Client: What is the target?

Consultant: It is the flagellar protein FlgN from a Schekmanbacteria bacterium, possibly just one domain of it. The site is mostly helical, with hydrophobic side chains set among charged and polar ones.

Client: The binder is an antibody Fv, and we start from these sequences.

Target: MNDNRLKLISQKVQLYQKIQDIASEERKEAARSNYTRILFLQEMRQQILNQIEKLDKTIETQSKDKQGVGGKKFKSKEESEAQGKVISLIKNILKIDEETLKVVNAHRDETLKKIKSIGDAKKQIEGYGGKKVKKSKIIDGSI

Starting design: VH: EVQLVESGGGLVQPGGSLRLSCAASGLTISNYDMSWVRQAPGKGLEWVSVFSKDGSTNNADSVKGRFTISRDNSKNTLYLQMNSLRAEDTAVYYCARMIGKIFMDVWGQGTTVTVSS VL: DIQMTQSPSSLSASVGDRVTITCRASQSISFFLNWYQQKPGKAPKLLIYAANVLQSGVPSRFSGSGSGTDFTLTISSLQPEDFAIYYCQEAYSDDGPYTFGPGTKVDIK

Backbone model:
């Protein structure tokens, strides 16, 4: 019975390892500005997160059953190590995701600088030609 | 229960046309990427076409220009319009639900197309 | 375009045997490799996605490994219901092609 809990936690480790692989791929695609591919990778991540959620519910239900009258749960070294691995994987995934977000934000900021520069040049040309044309779209440089 | 049911297969002469249907139940087809995959008699699986949930499409080179994938959200149905059919198009045609354009987790039972004089 | 090969093309095995099937891509596809099982007269069934993630409801005797160009499907103890054709499939590119391998037939010895 305690071996079943360790098997479930070990399955969760494997699923988080795959999420780390996916997060690394998302970081790679962010560097390439391939945002469509990142969306597809996030759909795969969500499928795996759904499996983890089901696994967590099973683990929680099993823990409730063992907390009955007089029920002390003795954690093995192997279980504690597996739970520690889950925590370590989550921390690394969050770090990878933070790096991805920095790349995405830097690219967004660079694009906004280009749009503002184009808008400023257009305003300068229109000023020499007389009347200004007010823009209602993202390209007008007022964003 | 999630289910995909193909129909519209049959016997057709070379150069003819057919339209296959894939009716979905237990899922809303517009929420998923959808594919057609075919299997010639005694042969392996061959991807044919994808309809992305965002409305974009792509066809395998072997059918490009001849086959058109489409979706009718009000009927919850995917279609494959097959024109200029050739003998090598003879196959069982499956529709499949995709997750993230990466894997096909739900398959129909298939419908048979035979292209023969 | 990405070509997929499988080895062996067929094999005969006894119930209880460990079976290994390999799949090779002509270029790196990272972990974007799926495995499907197909029994005679039936639609394919997803076994494994992302190289090594077991689909819900698939027995734990199935496992996948590999990345890049070389991938393996392992059946740790073959059961009578496992006699089928096994296909790998790459999903590396957006919007396809989603190229299948030629299949590996697993027969009763």
């Amino acid at each position: 019975m305690n071996d079943n809990r360790l098997k479930l936690i070990s399955q969760k480790v494997q699923l988080y390892q795959k999420i780390q692989d996916i997060a690394s791929e998302e970081r790679k695609e962010a560097a390439r500005s391939n945002y469509t591919r990142i969306l597809f990778l996030q759909e795969m991540r969500q499928q795996i997160l759904n499996q983890i959620e089901k696994l967590d519910k099973t683990i929680e239900t099993q823990s409730k059953d063992k907390q009955g009258v007089g029920g002390k749960k003795f954690k093995s070294k192997e279980e504690s190590e597996a739970q520690g691995k889950v925590i370590s994987l989550i921390k690394n995934i969050l770090k990878i995701d933070e790096e991805t977000l920095k790349v995405v934000n830097a690219h967004r900021d660079e694009t906004l600088k280009k749009i503002k520069s184009i808008g400023d040049a257009k305003k300068q040309i229109e000023g020499y030609g007389g009347k200004k044309v007010k823009k209602s779209k993202i390209i007008d440089g007022s964003i | 229960e999630v289910q995909l049911v193909e129909s519209g297969g049959g016997l057709v002469q070379p150069g003819g046309s057919l339209r296959l249907s894939c009716a979905a139940s237990g899922l809303t087809i517009s929420n998923y990427d959808m594919s057609w995959v075919r299997q010639a008699p005694g042969k392996g699986l061959e991807w044919v076409s994808v309809f992305s949930k965002d409305g974009s499409t792509n066809n395998a080179d072997s059918v490009k220009g001849r086959f058109t994938i489409s979706r009718d959200n009000s009927k919850n149905t995917l279609y494959l319009q097959m024109n200029s059919l050739r003998a090598e198009d003879t196959a069982v045609y499956y529709c499949a639900r995709m997750i993230g354009k990466i894997f096909m987790d739900v398959w129909g039972q298939g419908t048979t197309v035979t292209v023969s004089s | 375009d990405i070509q997929m090969t499988q080895s062996p093309s067929s094999l005969s095995a006894s119930v209880g045997d460990r079976v290994t099937i390999t799949c090779r891509a002509s270029q790196s596809i990272s972990f974007f490799l799926n495995w499907y099982q197909q029994k005679p007269g039936k639609a394919p069934k997803l076994l494994i996605y992302a190289a090594n993630v077991l689909q819900s409801g698939v027995p734990s005797r199935f496992s996948g490994s590999g990345s890049g160009t070389d991938f393996t499907l392992t059946i740790s103890s073959l059961q009578p219901e496992d006699f089928a054709i096994y296909y790998c499939q790459e999903a590396y590119s957006d919007d396809g092609p989603y190229t299948f391998g030629p299949g590996t037939k697993v027969d009763i010895k």

Consultant: Numbering runs sequentially along each chain, not by an antibody scheme. All structures and effects here are computed, with none measured by experiment.

Client: What happens with heavy K101L and light F32V together?

Consultant: The modelled interface deteriorates sharply, leaving no reliable pose. In the template, our best design so far, heavy K101 rests on target F40, and light F32 lies against target E25, R37, L41 and M44. Valine probably cannot cover that patch, but either change could be responsible.

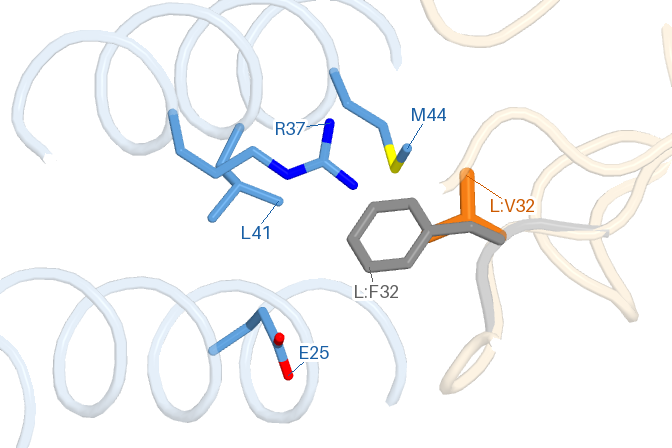
Light F32V overlaid on the template's pose near target E25, R37, L41 and M44, with the old side chain gray, the new one orange and target residues blue. Only one of the repeated predictions is pictured each time, with dashes for its possible hydrogen bonds; the discussion ignores those that don't recur across predictions.

Client: And light F31L, A50W and Y92Q?

Consultant: A large predicted loss, with no dependable placement. Light F31 covers target D21, I22, E25 and M44, while the backbones of light A50 and Y92 hydrogen-bond to target K18 and R37, respectively. Tryptophan may crowd alanine's space against K18 and M44, though the three effects cannot be separated.

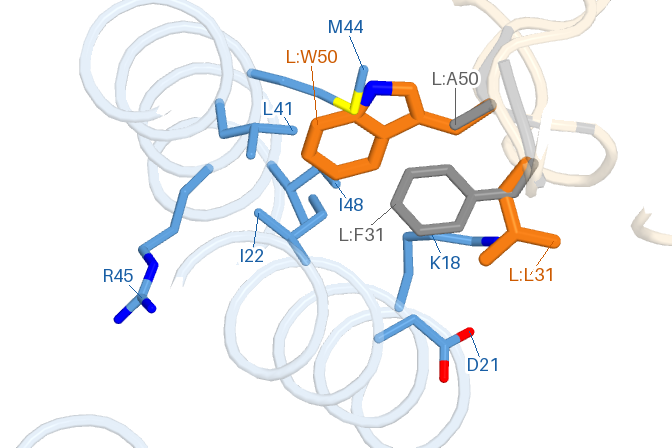
Light A50W and F31L overlaid on the template's pose near target K18, D21, I22 and M44.

Client: What about heavy G100N alone?

Consultant: It comes out far behind in the prediction, and its pose is uncertain. This CDR-H3 glycine hydrogen-bonds to target E43 through its backbone, an approach so close that asparagine may not fit.

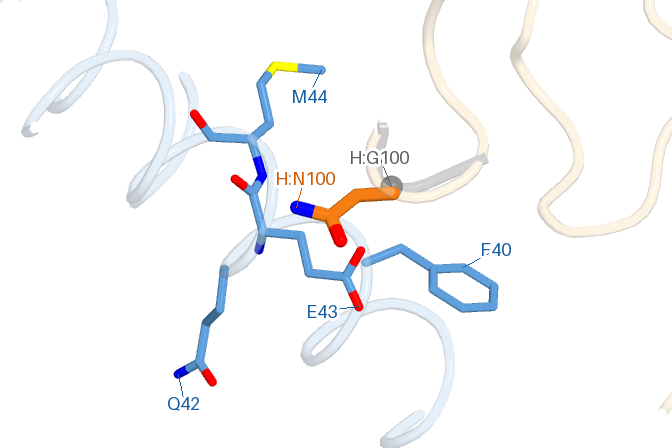
Heavy G100N overlaid on the template's pose near target F40, E43 and M44.

Client: And heavy G100L?

Consultant: That is also predicted to weaken binding greatly, without a settled pose. Polar and nonpolar replacements both lose, suggesting that the position needs glycine's small size or flexibility.

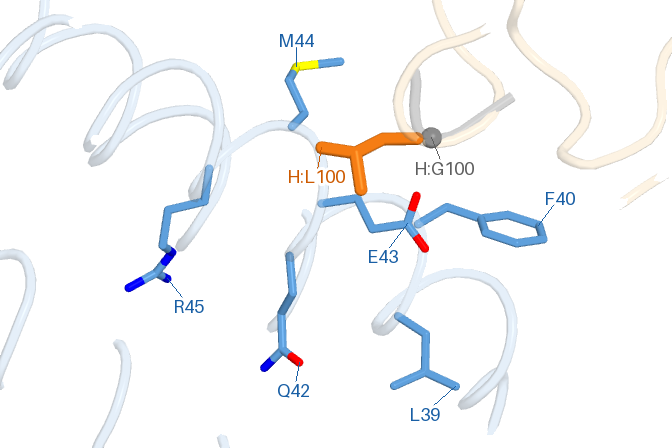
Heavy G100L overlaid on the template's pose near target F40, E43 and M44.

Client: How does light F31R fare?

Consultant: The modelled interface deteriorates severely, and no convincing pose emerges. Arginine could in principle pair with target D21 or E25, but it apparently cannot replace the ring's packing against I22 and M44.

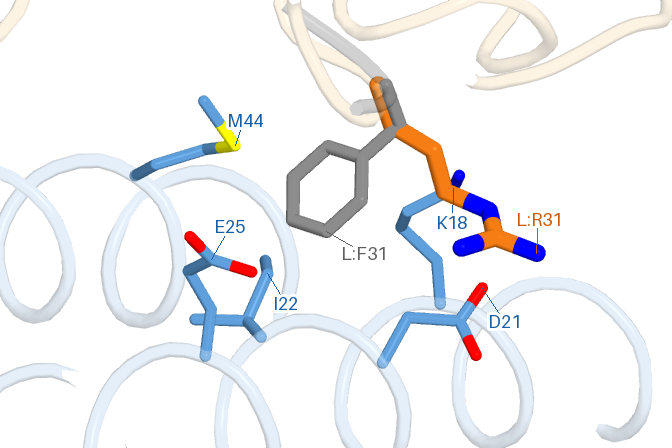
Light F31R overlaid on the template's pose near target D21, I22, E25 and M44.

Client: What does heavy K53S do?

Consultant: It brings a large predicted loss, with the placement in doubt. This CDR-H2 lysine forms a salt bridge with target E43, and serine has neither the charge nor the reach for that, which may explain the drop.

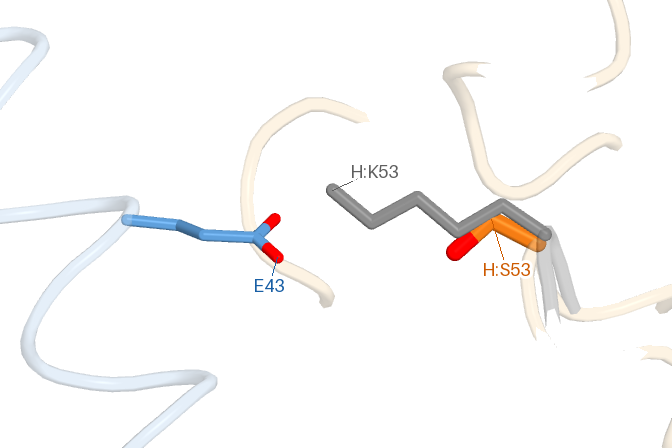
Heavy K53S overlaid on the template's pose near target E43.

Client: And light A91I?

Consultant: The modelled interface improves, so this becomes the template. The CDR-L3 alanine only grazes target R37, whereas isoleucine packs against F40, plausibly burying more of that ring. Heavy K101 loosens its contact with F40 and heavy K53 loses its salt bridge, so that bridge is not needed in every pose.

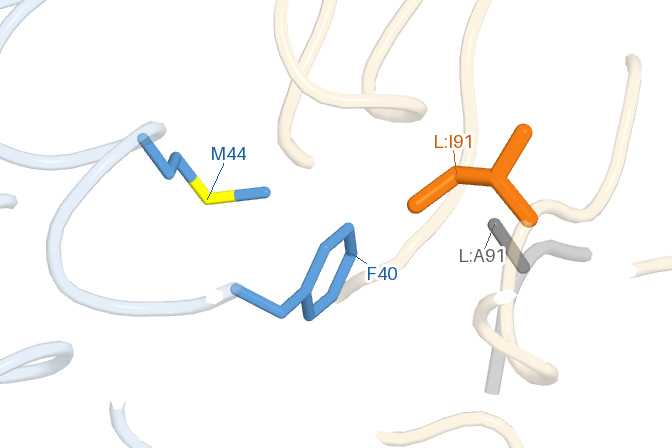
Light A91I beside target F40 and M44.

Client: What about heavy K101R with heavy I102N?

Consultant: The pair comes out ahead in the prediction and is carried forward. Arginine lies against target F40, which the lysine now scarcely reaches. Isoleucine packs on target F40, E43 and M44; asparagine keeps the M44 contact and hydrogen-bonds to F40's backbone, something isoleucine's side chain cannot do.

Heavy K53 and G100 also regain their bonds to target E43, while light F31 loses contact with M44 and light F32 trades F40 for E25. Neither change can take the credit alone.

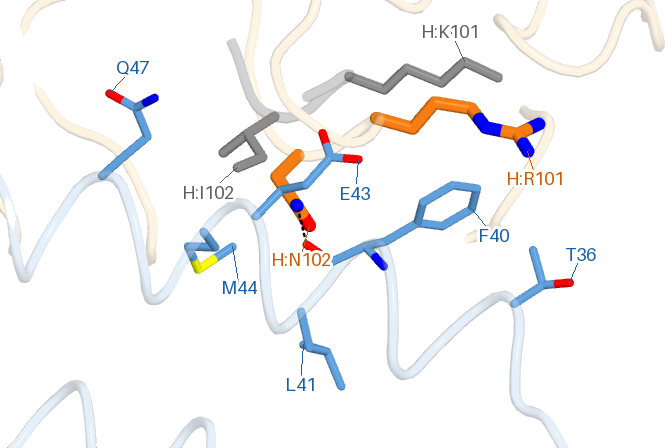
Heavy I102N and K101R near target F40, E43 and M44.

Client: How does light N52V compare?

Consultant: It falls far behind in the prediction, with no trustworthy pose. This CDR-L2 asparagine hydrogen-bonds to target K18 in the starting design but only brushes it in the template. A polar group may suit the lysine better, though so faint a contact hardly explains the loss.

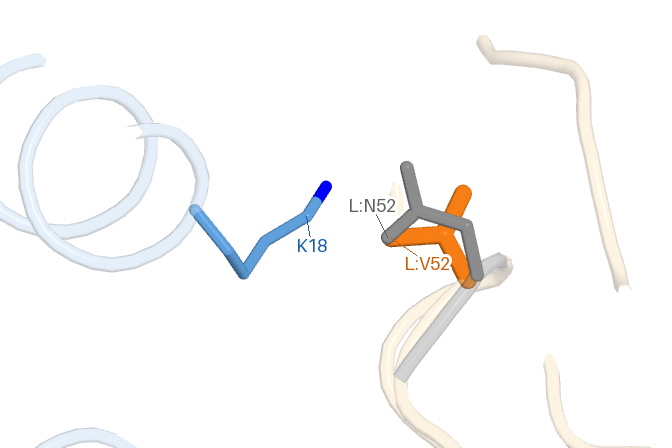
Light N52V beside target K18.

Client: And light S30Y?

Consultant: It is predicted to weaken binding substantially, and the pose becomes unreliable. The CDR-L1 serine hydrogen-bonds to target E25. Tyrosine also has a hydroxyl, but probably holds it too far out and adds awkward bulk.

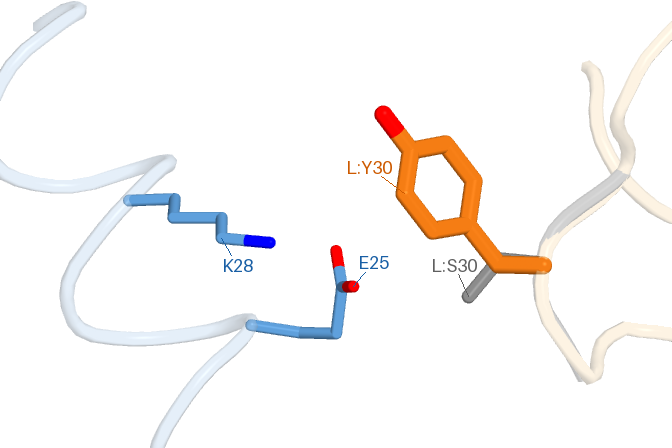
Light S30Y overlaid on the template's pose near target E25 and K28.

Client: What comes of heavy D33S?

Consultant: The prediction is essentially unchanged, so the template stays. The aspartate sits near the like charge of target E43; serine removes that pairing and just skims F40. Light D94 gains a hydrogen bond to target N34, but packing is lost at F40, M44 and Q47, perhaps cancelling any benefit.

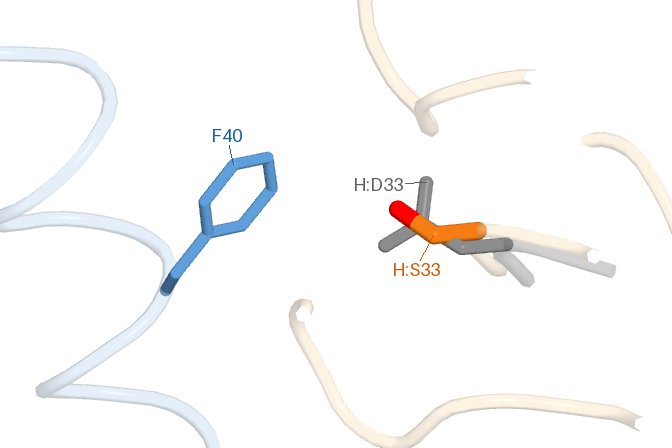
Heavy D33S beside target F40.

Client: And light F32A?

Consultant: The modelled interface deteriorates. The ring spans target E25, R37, L41 and M44, whereas alanine makes only a glancing contact with R37. Light F31 picks up L41, apparently without making up for the missing surface.

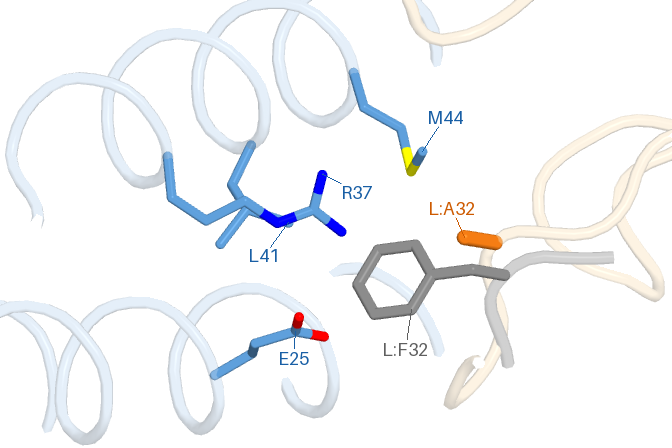
Light F32A near target E25, R37, L41 and M44.

Client: What about heavy S52N with light N52S and P97M?

Consultant: Together they give a predicted gain and form the new template. Heavy 52 and light 97 have no consistent target contact before or after, and light 52 still only brushes target K18, so direct contacts do not explain it.

The effect may be indirect. Heavy N102 adds packing on target F40 and a hydrogen bond to M44's backbone, and light F32 shifts from R37 to F40. Meanwhile heavy G100 loses its bond to target E43, and light Y49 its contact with M44. No single change can be credited.

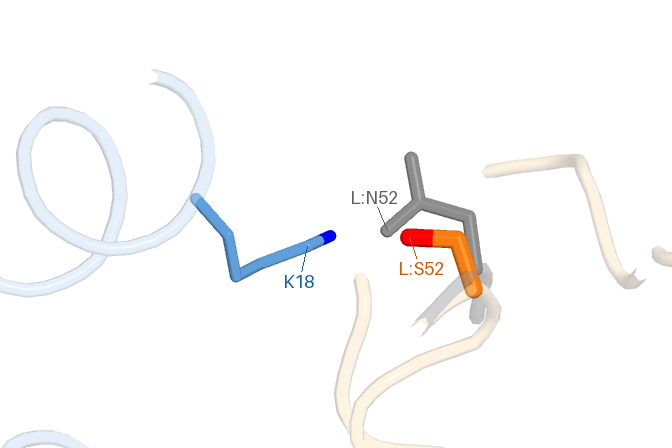
Light N52S beside target K18.

Client: And heavy G100S with light F32W?

Consultant: That candidate comes out far behind in the prediction. Serine hydrogen-bonds to target E43, which glycine now hardly touches, and tryptophan keeps F40, L41 and M44 while swapping E25 for R37. New hydrogen bonds also reach target K18 and R37.

However, heavy N102 loses its bond to the target's M44 backbone, and light F31 and Y49 lose packing on K18 and Q47, respectively. Added bulk at either changed position may displace its neighbours.

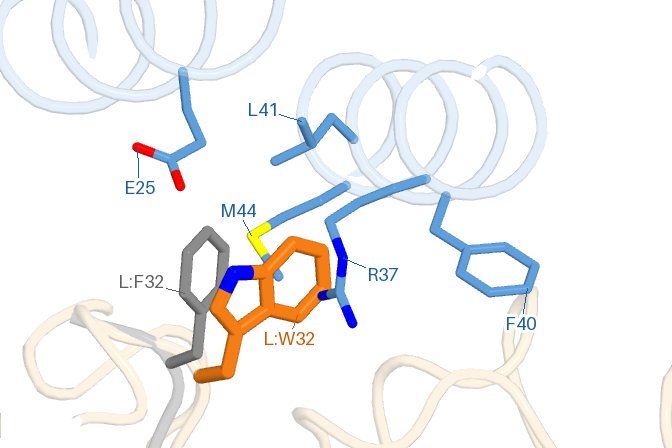
Light F32W near target E25, R37, F40, L41 and M44.

Client: Which design is best overall?

Consultant: The one carrying heavy S52N, K101R and I102N with light N52S, A91I and P97M. It comes out far ahead of the start in the prediction, with a confidently modelled interface.

Final design: VH: EVQLVESGGGLVQPGGSLRLSCAASGLTISNYDMSWVRQAPGKGLEWVSVFNKDGSTNNADSVKGRFTISRDNSKNTLYLQMNSLRAEDTAVYYCARMIGRNFMDVWGQGTTVTVSS VL: DIQMTQSPSSLSASVGDRVTITCRASQSISFFLNWYQQKPGKAPKLLIYAASVLQSGVPSRFSGSGSGTDFTLTISSLQPEDFAIYYCQEIYSDDGMYTFGPGTKVDIK

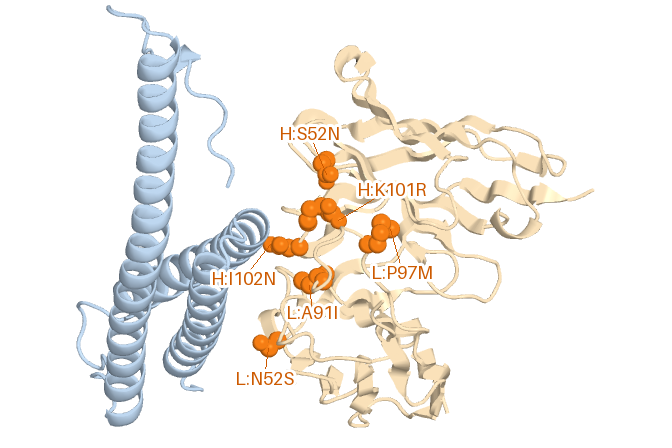
The final complex, with the target pale blue, the binder pale orange and side chains that differ from the start as orange spheres.

Client: So what does this target want from a binder?

Consultant: The predictions favor covering target F40, L41 and M44, using phenylalanine at light 32 and isoleucine at light 91. They favor the heavy R101 and N102 pair, which combines packing with hydrogen bonds to the target backbone. Light 31 suits phenylalanine against target K18, D21, I22 and E25.

Around that centre, heavy I99 and F103 pack on target Q47, light A50 and V53 meet K18, and light Y49 covers I48 and hydrogen-bonds to Q51, though none is varied alone.

The predictions also favor glycine at heavy 100, lysine at heavy 53, and small polar residues at light 30 and 52. They argue against bulk at heavy 100 or light 30, arginine at light 31, valine at light 52, and shrinking light 32.